User: The target is the RanBD1 domain of the human E3 SUMO-protein ligase RanBP2: YFEPVVPLPDLVEVSSGEENEQVVFSHRAKLYRYDKDVGQWKERGIGDIKILQNYDNKQVRIVMRRDQVLKLCANHRITPDMTLQNMKGTERVWLWTACDFADGERKVEHLAVRFKLQDVADSFKKIFDEAKTAQEK

The starting design is a 94-residue minibinder: SEDEVEEIVNALGMLNLPEFLDEALRDRRLSPAVRRVLEAMRRLKEAQKRGPEAYRRALEELRRAVEEVGRSEEDSRELERLLKEMLDQDDENL

Backbone model:
């Protein structure tokens, strides 16, 4: 018997505990990552950004996969110290900092998400903030 | 204000619409100040290929162009209209 050296990574990433998580938010969005070397936001991916709550331990994380290839572009817990900041001039954009695992290793990233509709952006913030509060208890 | 200028600069920098900029710059009715913003946006995208220092210089040029627009209420309204149009076009994939 052997352990797969290269398990079906797309199956593992698609099944990386998401079967044991409830989708409490899911909407199409564009994700940006701040590149400090150039001093600007670079597009990281387009796809469905999700907020998932684990059925067992109730922890909440953000997961996002790019369209078609389904490769992760965001994967991190929502933690009590995180704060969504609004970008003036466009109320449909939220900014935050996270220790993200989308690339397979822990990296501190400055992230921005843009939604097409203001109501969706407001819903994302509401659910994000509710997840923070629940975990502070 | 300085906060408004920086936020406009950030929003403009997040956009990647080279075809839109080419078409918009063909419009001879643009005010000179707004035209300078669009030209600075195009130079910013080109500077990105040349490295961080070139990008920082181009970003400062964009900031100065946005500040100049802010000195005219008419130019500010024109830039705000274009920014909305650019964001709407960028949203077509959402």
């Amino acid at each position: 018997y052997f352990e797969p050296v290269v398990p079906l990574p797309d199956l593992v990433e698609v099944s990386s505990g998401e079967e044991n998580e409830q989708v409490v938010f899911s909407h199409r969005a564009k994700l940006y990552r701040y590149d400090k070397d150039v001093g600007q936001w670079k597009e990281r991916g387009i796809g469905d950004i999700k907020i998932l709550q684990n059925y067992d331990n109730k922890q909440v994380r953000i997961v996002m996969r790019r369209d078609q290839v389904l490769k992760l572009c965001a994967n991190h817990r929502i933690t009590p110290d995180m704060t969504l900041q609004n970008m003036k001039g466009t109320e449909r954009v939220w900014l935050w900092t996270a220790c993200d695992f989308a690339d397979g290793e822990r990296k501190v990233e400055h992230l921005a998400v843009r939604f097409k509709l203001q109501d969706v952006a407001d819903s994302f913030k509401k659910i994000f903030d509710e997840a923070k509060t629940a975990q502070e208890k | 204000s300085e906060d408004e200028v920086e936020e406009i600069v950030n929003a403009l920098g997040m956009l990647n619409l080279p075809e839109f900029l080419d078409e918009a710059l063909r419009d001879r009715r643009l005010s000179p100040a707004v035209r300078r913003v669009l030209e600075a946006m195009r130079r910013l995208k080109e500077a990105q290929k040349r490295g961080p220092e070139a990008y920082r210089r181009a970003l400062e040029e964009l900031r100065r162009a946005v500040e100049e627009v802010g000195r005219s209420e008419e130019d500010s309204r024109e830039l705000e209209r274009l920014l909305k149009e650019m964001l709407d076009q960028d949203d077509e994939n959402l």

Where do they meet?

Expert: Every structure and effect here comes from computer prediction, not measurement. On the binder's first helix, Glu7 rests against target Lys88, and Met14 against target Tyr32, Trp41 and Met87. Its fourth helix reaches target Asp37, Val38 and Gln40. Its acidic tail meets the target's basic Arg28, Lys30, Arg92, Arg114 and Lys116.

User: What does Asn10→Asp/Ala11→Ile do in the first helix?

Expert: Asn10 grazes target Gln40 and Met87, while Ala11 has no stable contact. The variant comes out ahead in the prediction and becomes the working design. Asp10 lies against target Trp41 and Met87, and binder Gln48 gains a hydrogen bond to target Gln40. Ile11 makes no lasting contact. The helix may sit better, but neither mutation can be credited alone.

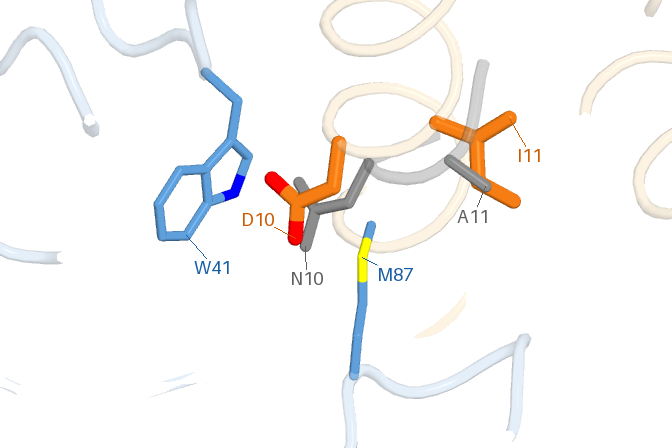
Asn10→Asp/Ala11→Ile beside target Trp41 and Met87, with old side chains gray, new ones orange and target residues blue. The close-ups each come from a single predicted structure, whose polar contacts are dashed; the text counts only contacts that most of the models share.

User: And Glu7→Tyr/Gln48→Leu?

Expert: Glu7 touches target Lys88 and Gly89, and Gln48, in the third helix, bonds to target Gln40. Computed binding holds level, so the working design stays. Tyr7 adds contact with target Met87, while Leu48 keeps contact but loses the hydrogen bond. The effects may cancel.

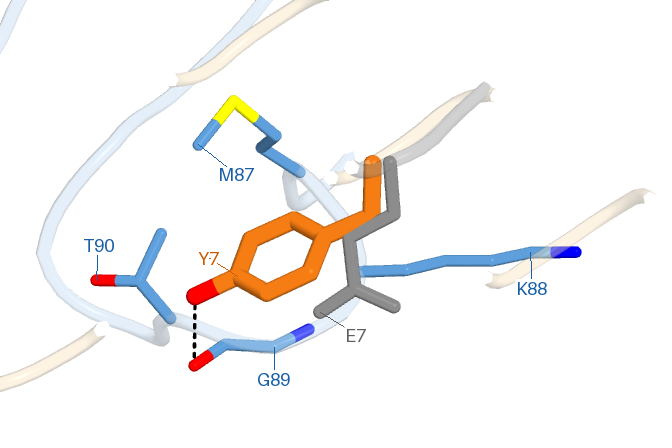
Glu7→Tyr with target Met87, Lys88, Gly89 and Thr90.

User: What about Asp90→Met in the tail?

Expert: Asp90 forms salt bridges with target Lys30 and Arg114. Replacing it brings a predicted loss. The variant cannot be placed reliably, but removing a negative charge from this basic patch is a plausible cause.

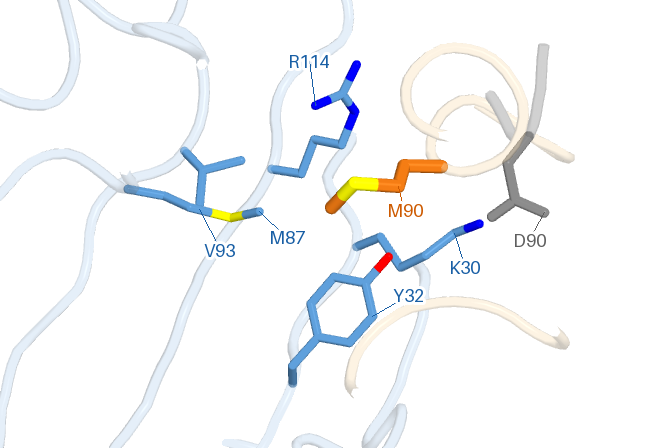
Asp90→Met with target residues including Lys30 and Arg114.

User: How does Asp3→Tyr/Leu94→Thr fare?

Expert: Asp3, early in the first helix, brushes target Lys88, and the terminal Leu94 lies against target Ala29, Lys30 and Lys116. Computed binding goes up, and both mutations are kept. Tyr3 meets target Gly89, while Thr94 touches target Lys30 and hydrogen-bonds through its backbone to target Arg28. Binder Lys84 and Asp88 gain salt bridges to target Glu91 and Arg114, respectively. Either end could be responsible.

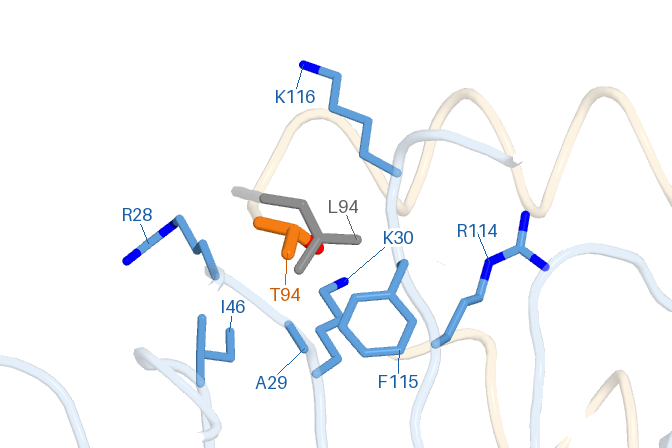
Leu94→Thr with target residues including Arg28, Lys30 and Lys116.

User: What happens with Leu87→Trp?

Expert: Leu87, in the fifth helix, sits against target Thr90 and Arg114. The result is a large predicted gain, and this becomes the working design. The binder shifts, with Trp87 covering target Met87, Gly89 and Thr90 and its backbone hydrogen-bonding to target Arg92 and Arg114. The broad ring probably fits this target loop better and helps position the neighboring backbone.

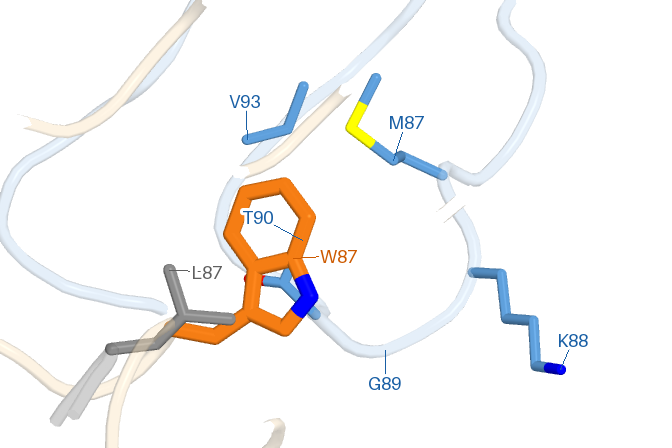
Leu87→Trp near target Met87, Gly89 and Thr90, with the old binder laid onto the new pose.

User: And Met14→Asn/Thr94→Leu?

Expert: Met14 nestles among target Tyr32, Trp41 and Met87, while Thr94 now only skims target Arg28. This variant scores far below the working design. It has no dependable pose to read contacts from. A short polar asparagine probably suits that hydrophobic patch poorly, though Leu94 may contribute.

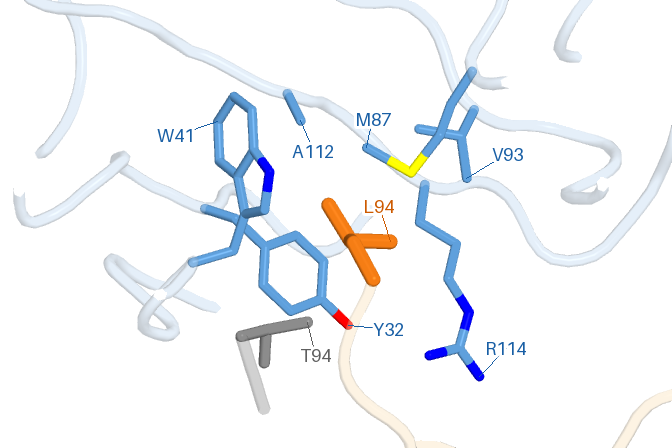
Thr94→Leu, with the old binder laid onto the new pose and target Tyr32, Trp41 and Arg114 among the residues drawn.

User: What comes of Trp87→His/Thr94→Glu?

Expert: Trp87 covers target Met87, Gly89 and Thr90, and Thr94 grazes target Arg28. Computed binding goes down. His87 keeps those partners and Glu94 forms salt bridges with target Arg92 and Arg114, but binder Asp91 loses its bridge to the latter. The smaller ring may bury less surface, or the tail's acids may compete.

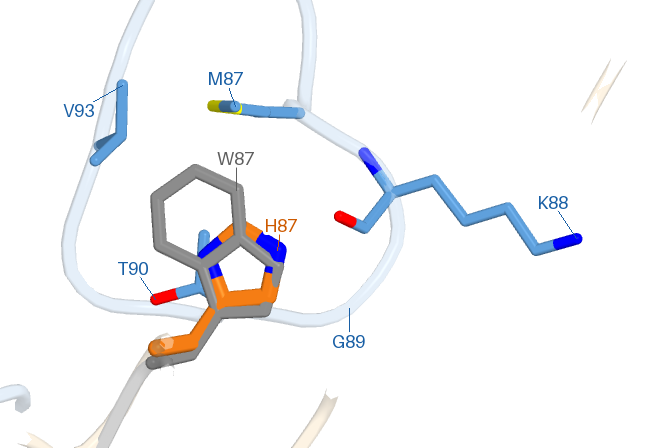
Trp87→His with target Met87, Lys88, Gly89, Thr90 and Val93.

User: How about Gly13→Trp/Gln89→Trp?

Expert: Gly13, in the first helix, hardly reaches target Tyr32 and Trp41. In the tail, Gln89 bonds through its backbone to target Arg92 and Arg114. The prediction is essentially unchanged, and neither mutation is kept. The binder shifts, with Trp13 against target Gln40 and Trp89 lacking a steady partner, so new packing may offset lost bonds.

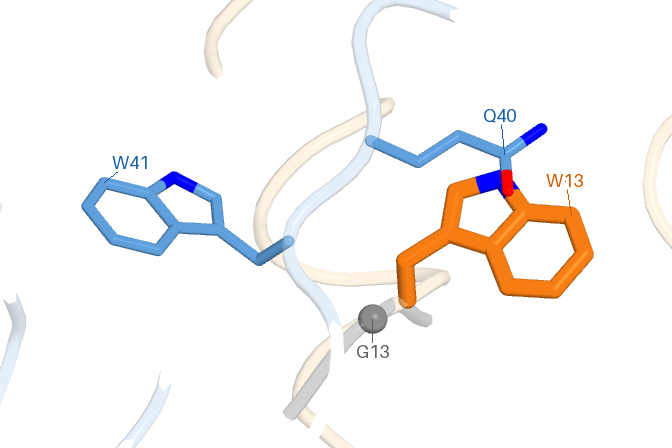
Gly13→Trp beside target Gln40 and Trp41.

User: What does Glu7→Tyr/Thr94→Leu give?

Expert: Glu7 now has a salt bridge to target Lys88, and Thr94 brushes target Arg28. The pair comes out far behind in the prediction. Tyr7 spreads over target Met87, Lys88 and Gly89, and Leu94 meets a surface including target Lys30 and Phe115. However, the salt bridge goes, as do contacts from binder Tyr3, Leu15 and Gln48. Those losses may matter, though the contacts don't clearly explain so large a drop.

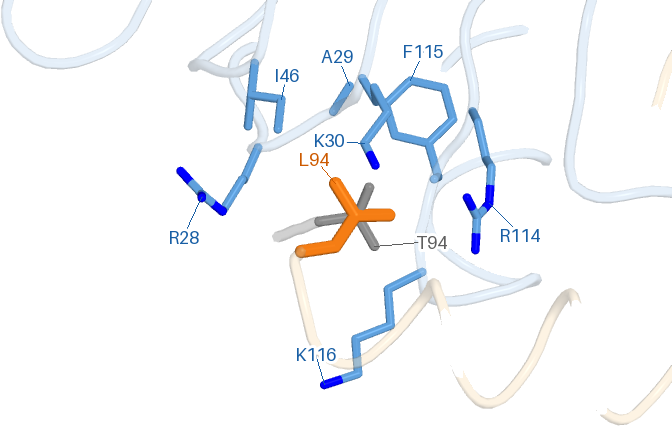
Thr94→Leu with target residues including Ala29, Lys30 and Phe115.

User: And Tyr3→Glu/Asp90→Leu?

Expert: Tyr3 leans on target Lys88, and Asp90 now pairs with target Lys116. This is a predicted loss. Glu3 keeps only a faint contact, and Leu90 finds no stable partner. The earlier methionine result suggests the missing acid at position 90 as a cause.

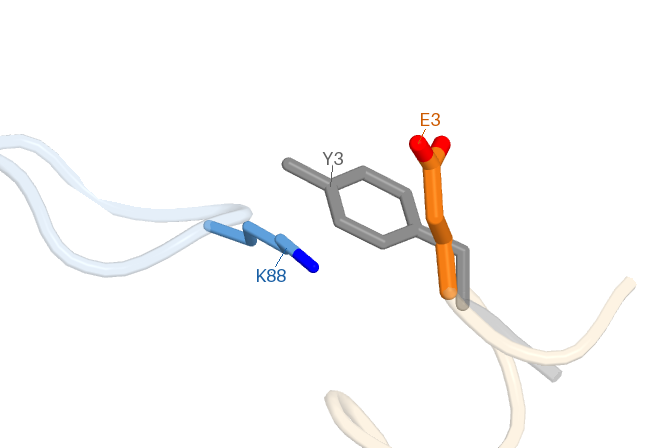
Tyr3→Glu beside target Lys88.

User: What about Gln48→Asn alone?

Expert: Gln48 touches target Gln40 and hydrogen-bonds to it. The variant scores about level with the working design, which stays. Asn48 makes the hydrogen bond too, so the shorter amide seems sufficient.

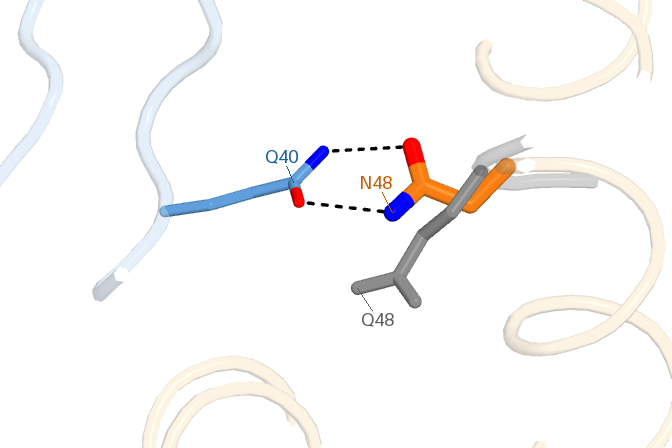
Gln48→Asn beside target Gln40.

User: And Gln48→Arg/Asp90→His?

Expert: The old residues engage target Gln40 and Lys116, respectively. Computed binding falls. Arg48 preserves both the packing and the hydrogen bond, whereas His90 loses the salt bridge and only grazes its partner. Again, the lost acid is the likelier cause.

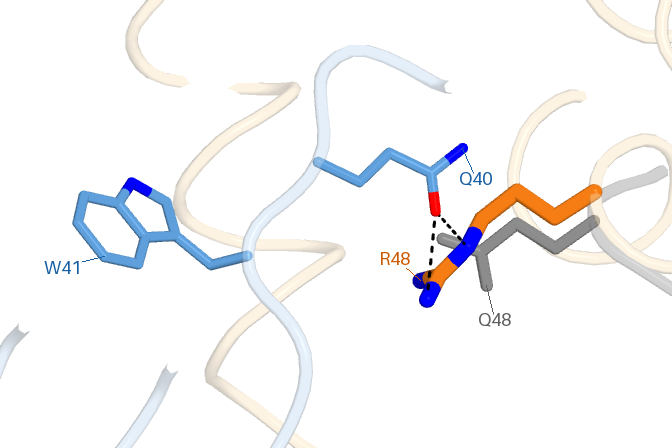
Gln48→Arg with target Gln40 and Trp41.

User: How does Tyr3→Glu/Thr94→Asp compare?

Expert: Tyr3 rests on target Lys88, and Thr94 lightly touches target Arg28. There is no clear predicted change, so neither mutation is carried forward. Each new acid forms a salt bridge with the old residue's partner. Asp94 also sits near target Asp67, however, and that repulsion, along with bonds lost elsewhere, may cancel the benefit.

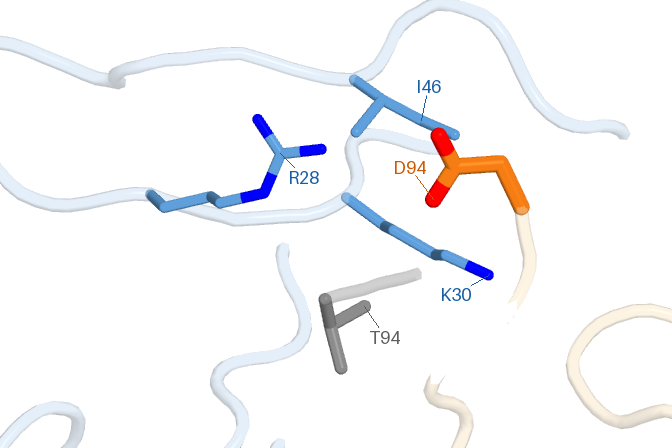
Thr94→Asp near target Arg28, Lys30 and Ile46, with the old binder laid onto the new pose.

User: What happens with Gly13→Ser/Met14→Leu?

Expert: Gly13 skims target Tyr32 and Trp41, while Met14 presses against both and target Met87. The variant comes out behind in the prediction. Ser13 hydrogen-bonds to the backbone of target Trp41, and Leu14 keeps methionine's partners and adds target Val93. Yet binder Trp87 and Gln89 lose backbone bonds to target arginines. Branched leucine or the added serine may be nudging the interface out of alignment.

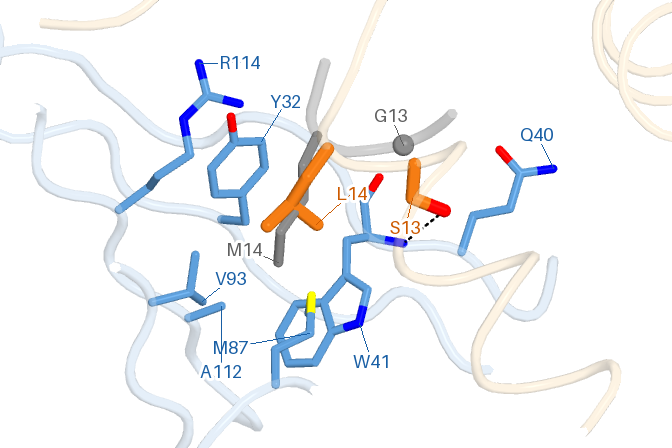
Gly13→Ser/Met14→Leu with target residues including Tyr32, Trp41, Met87 and Val93.

User: And Glu7→Trp/Gln48→Thr?

Expert: Glu7 pairs with target Lys88, and Gln48 bonds to target Gln40. Computed binding drops sharply. Trp7 bonds to the backbone of target Lys88 and Gly89, and Thr48 meets target Val38. The pose changes, and binder Trp87 loses contact with target Met87. Giving up both original polar links may unseat the central packing.

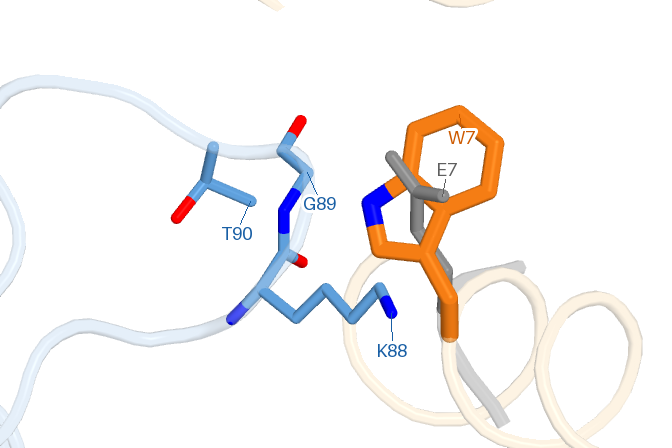
Glu7→Trp with target Lys88, Gly89 and Thr90.

User: What does Asp10→Phe/Thr94→Arg do?

Expert: Asp10 hydrogen-bonds to target Trp41 and touches target Met87, while Thr94 grazes target Arg28. The predicted loss is large, and the pose is too uncertain to describe. Phenylalanine's side chain cannot make that hydrogen bond, and arginine adds positive charge to a tail facing basic residues, so either could hurt.

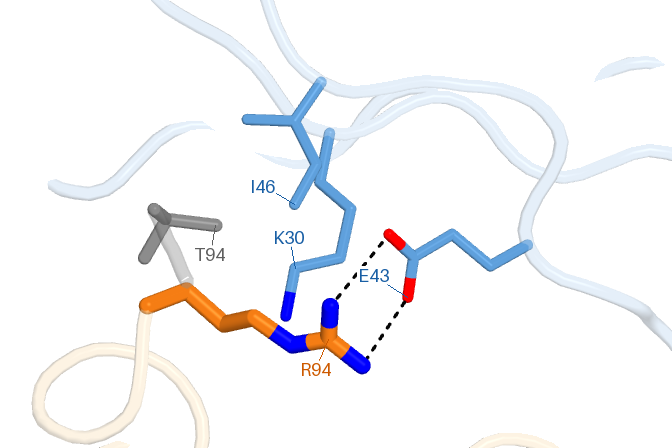
Thr94→Arg with target Lys30, Glu43 and Ile46, the old binder laid onto the new pose.

User: How about Asp10→Asn/Thr94→Leu?

Expert: Again, Asp10 starts against target Trp41 and Met87, and Thr94 near target Arg28. This scores far below the working design. Asn10 retains target Met87 but loses target Trp41, and Leu94 settles against target Ala29, Lys30, Phe115 and Lys116. The binder shifts, and its Trp87 leaves target Met87. Both mutations restore starting residues, and either the lost hydrogen bond or a repositioned tail could be responsible.

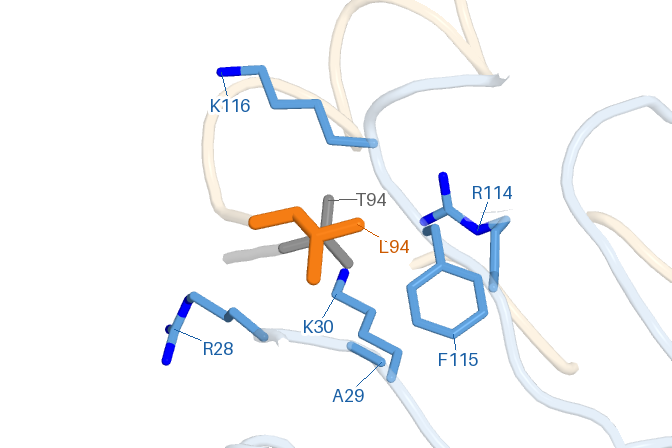
Thr94→Leu with target residues including Ala29, Lys30, Phe115 and Lys116.

User: And Asp90→Glu?

Expert: Asp90 has its salt bridge to target Lys116. Computed binding stays about the same, and the working design is retained. Glu90 scarcely reaches that lysine, which suggests that negative charge here matters more than one particular bridge.

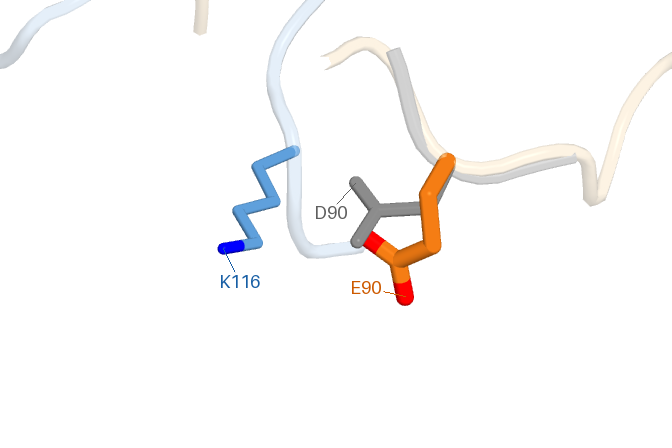
Asp90→Glu beside target Lys116.

User: Which design is best overall?

Expert: The one carrying Asp3→Tyr/Asn10→Asp/Ala11→Ile/Leu87→Trp/Leu94→Thr. It comes out far ahead of the start in the prediction, with a confidently modelled interface.

Its sequence is: SEYEVEEIVDILGMLNLPEFLDEALRDRRLSPAVRRVLEAMRRLKEAQKRGPEAYRRALEELRRAVEEVGRSEEDSRELERLLKEMWDQDDENT

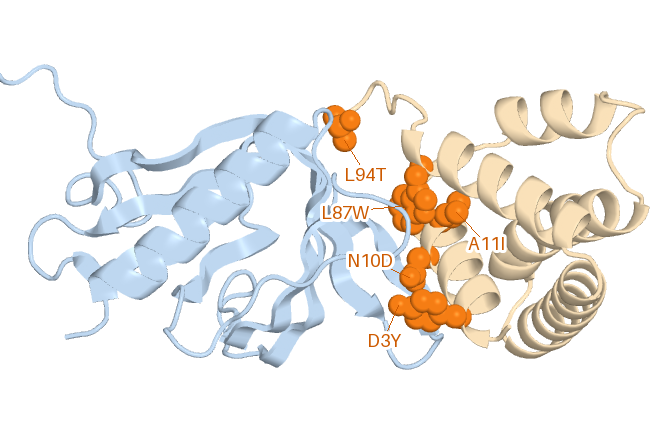
The whole final complex, with the target pale blue, the binder pale orange and side chains that differ from the start as orange spheres.

User: So what does this target want from a binder?

Expert: The predictions favor hydrophobic anchors beside an acidic tail. The clearest preference is tryptophan at binder position 87, over target Met87, Gly89 and Thr90, the only gain traced to a single mutation. In the first helix they favor Met14 against target Tyr32, Trp41 and Met87, Asp10 bonded to target Trp41, and Glu7 paired with target Lys88, though that evidence comes from paired mutations.

In the binder's tail, they favor either acid at position 90, beside Asp91, which bridges to target Lys30 and Arg114. Binder position 48 accepts either amide opposite target Gln40, and positions 3 and 94 tolerate a joint change to glutamate and aspartate.

The changes to avoid, by these predictions, are removing the acid at binder position 10 or 90, shrinking Trp87 and replacing Met14. Tryptophan at 7, arginine at 94 and a return to leucine at 94 all accompany large predicted losses, though none is isolated. Extra local contacts are a poor guide, since several variants add them while computed binding goes down.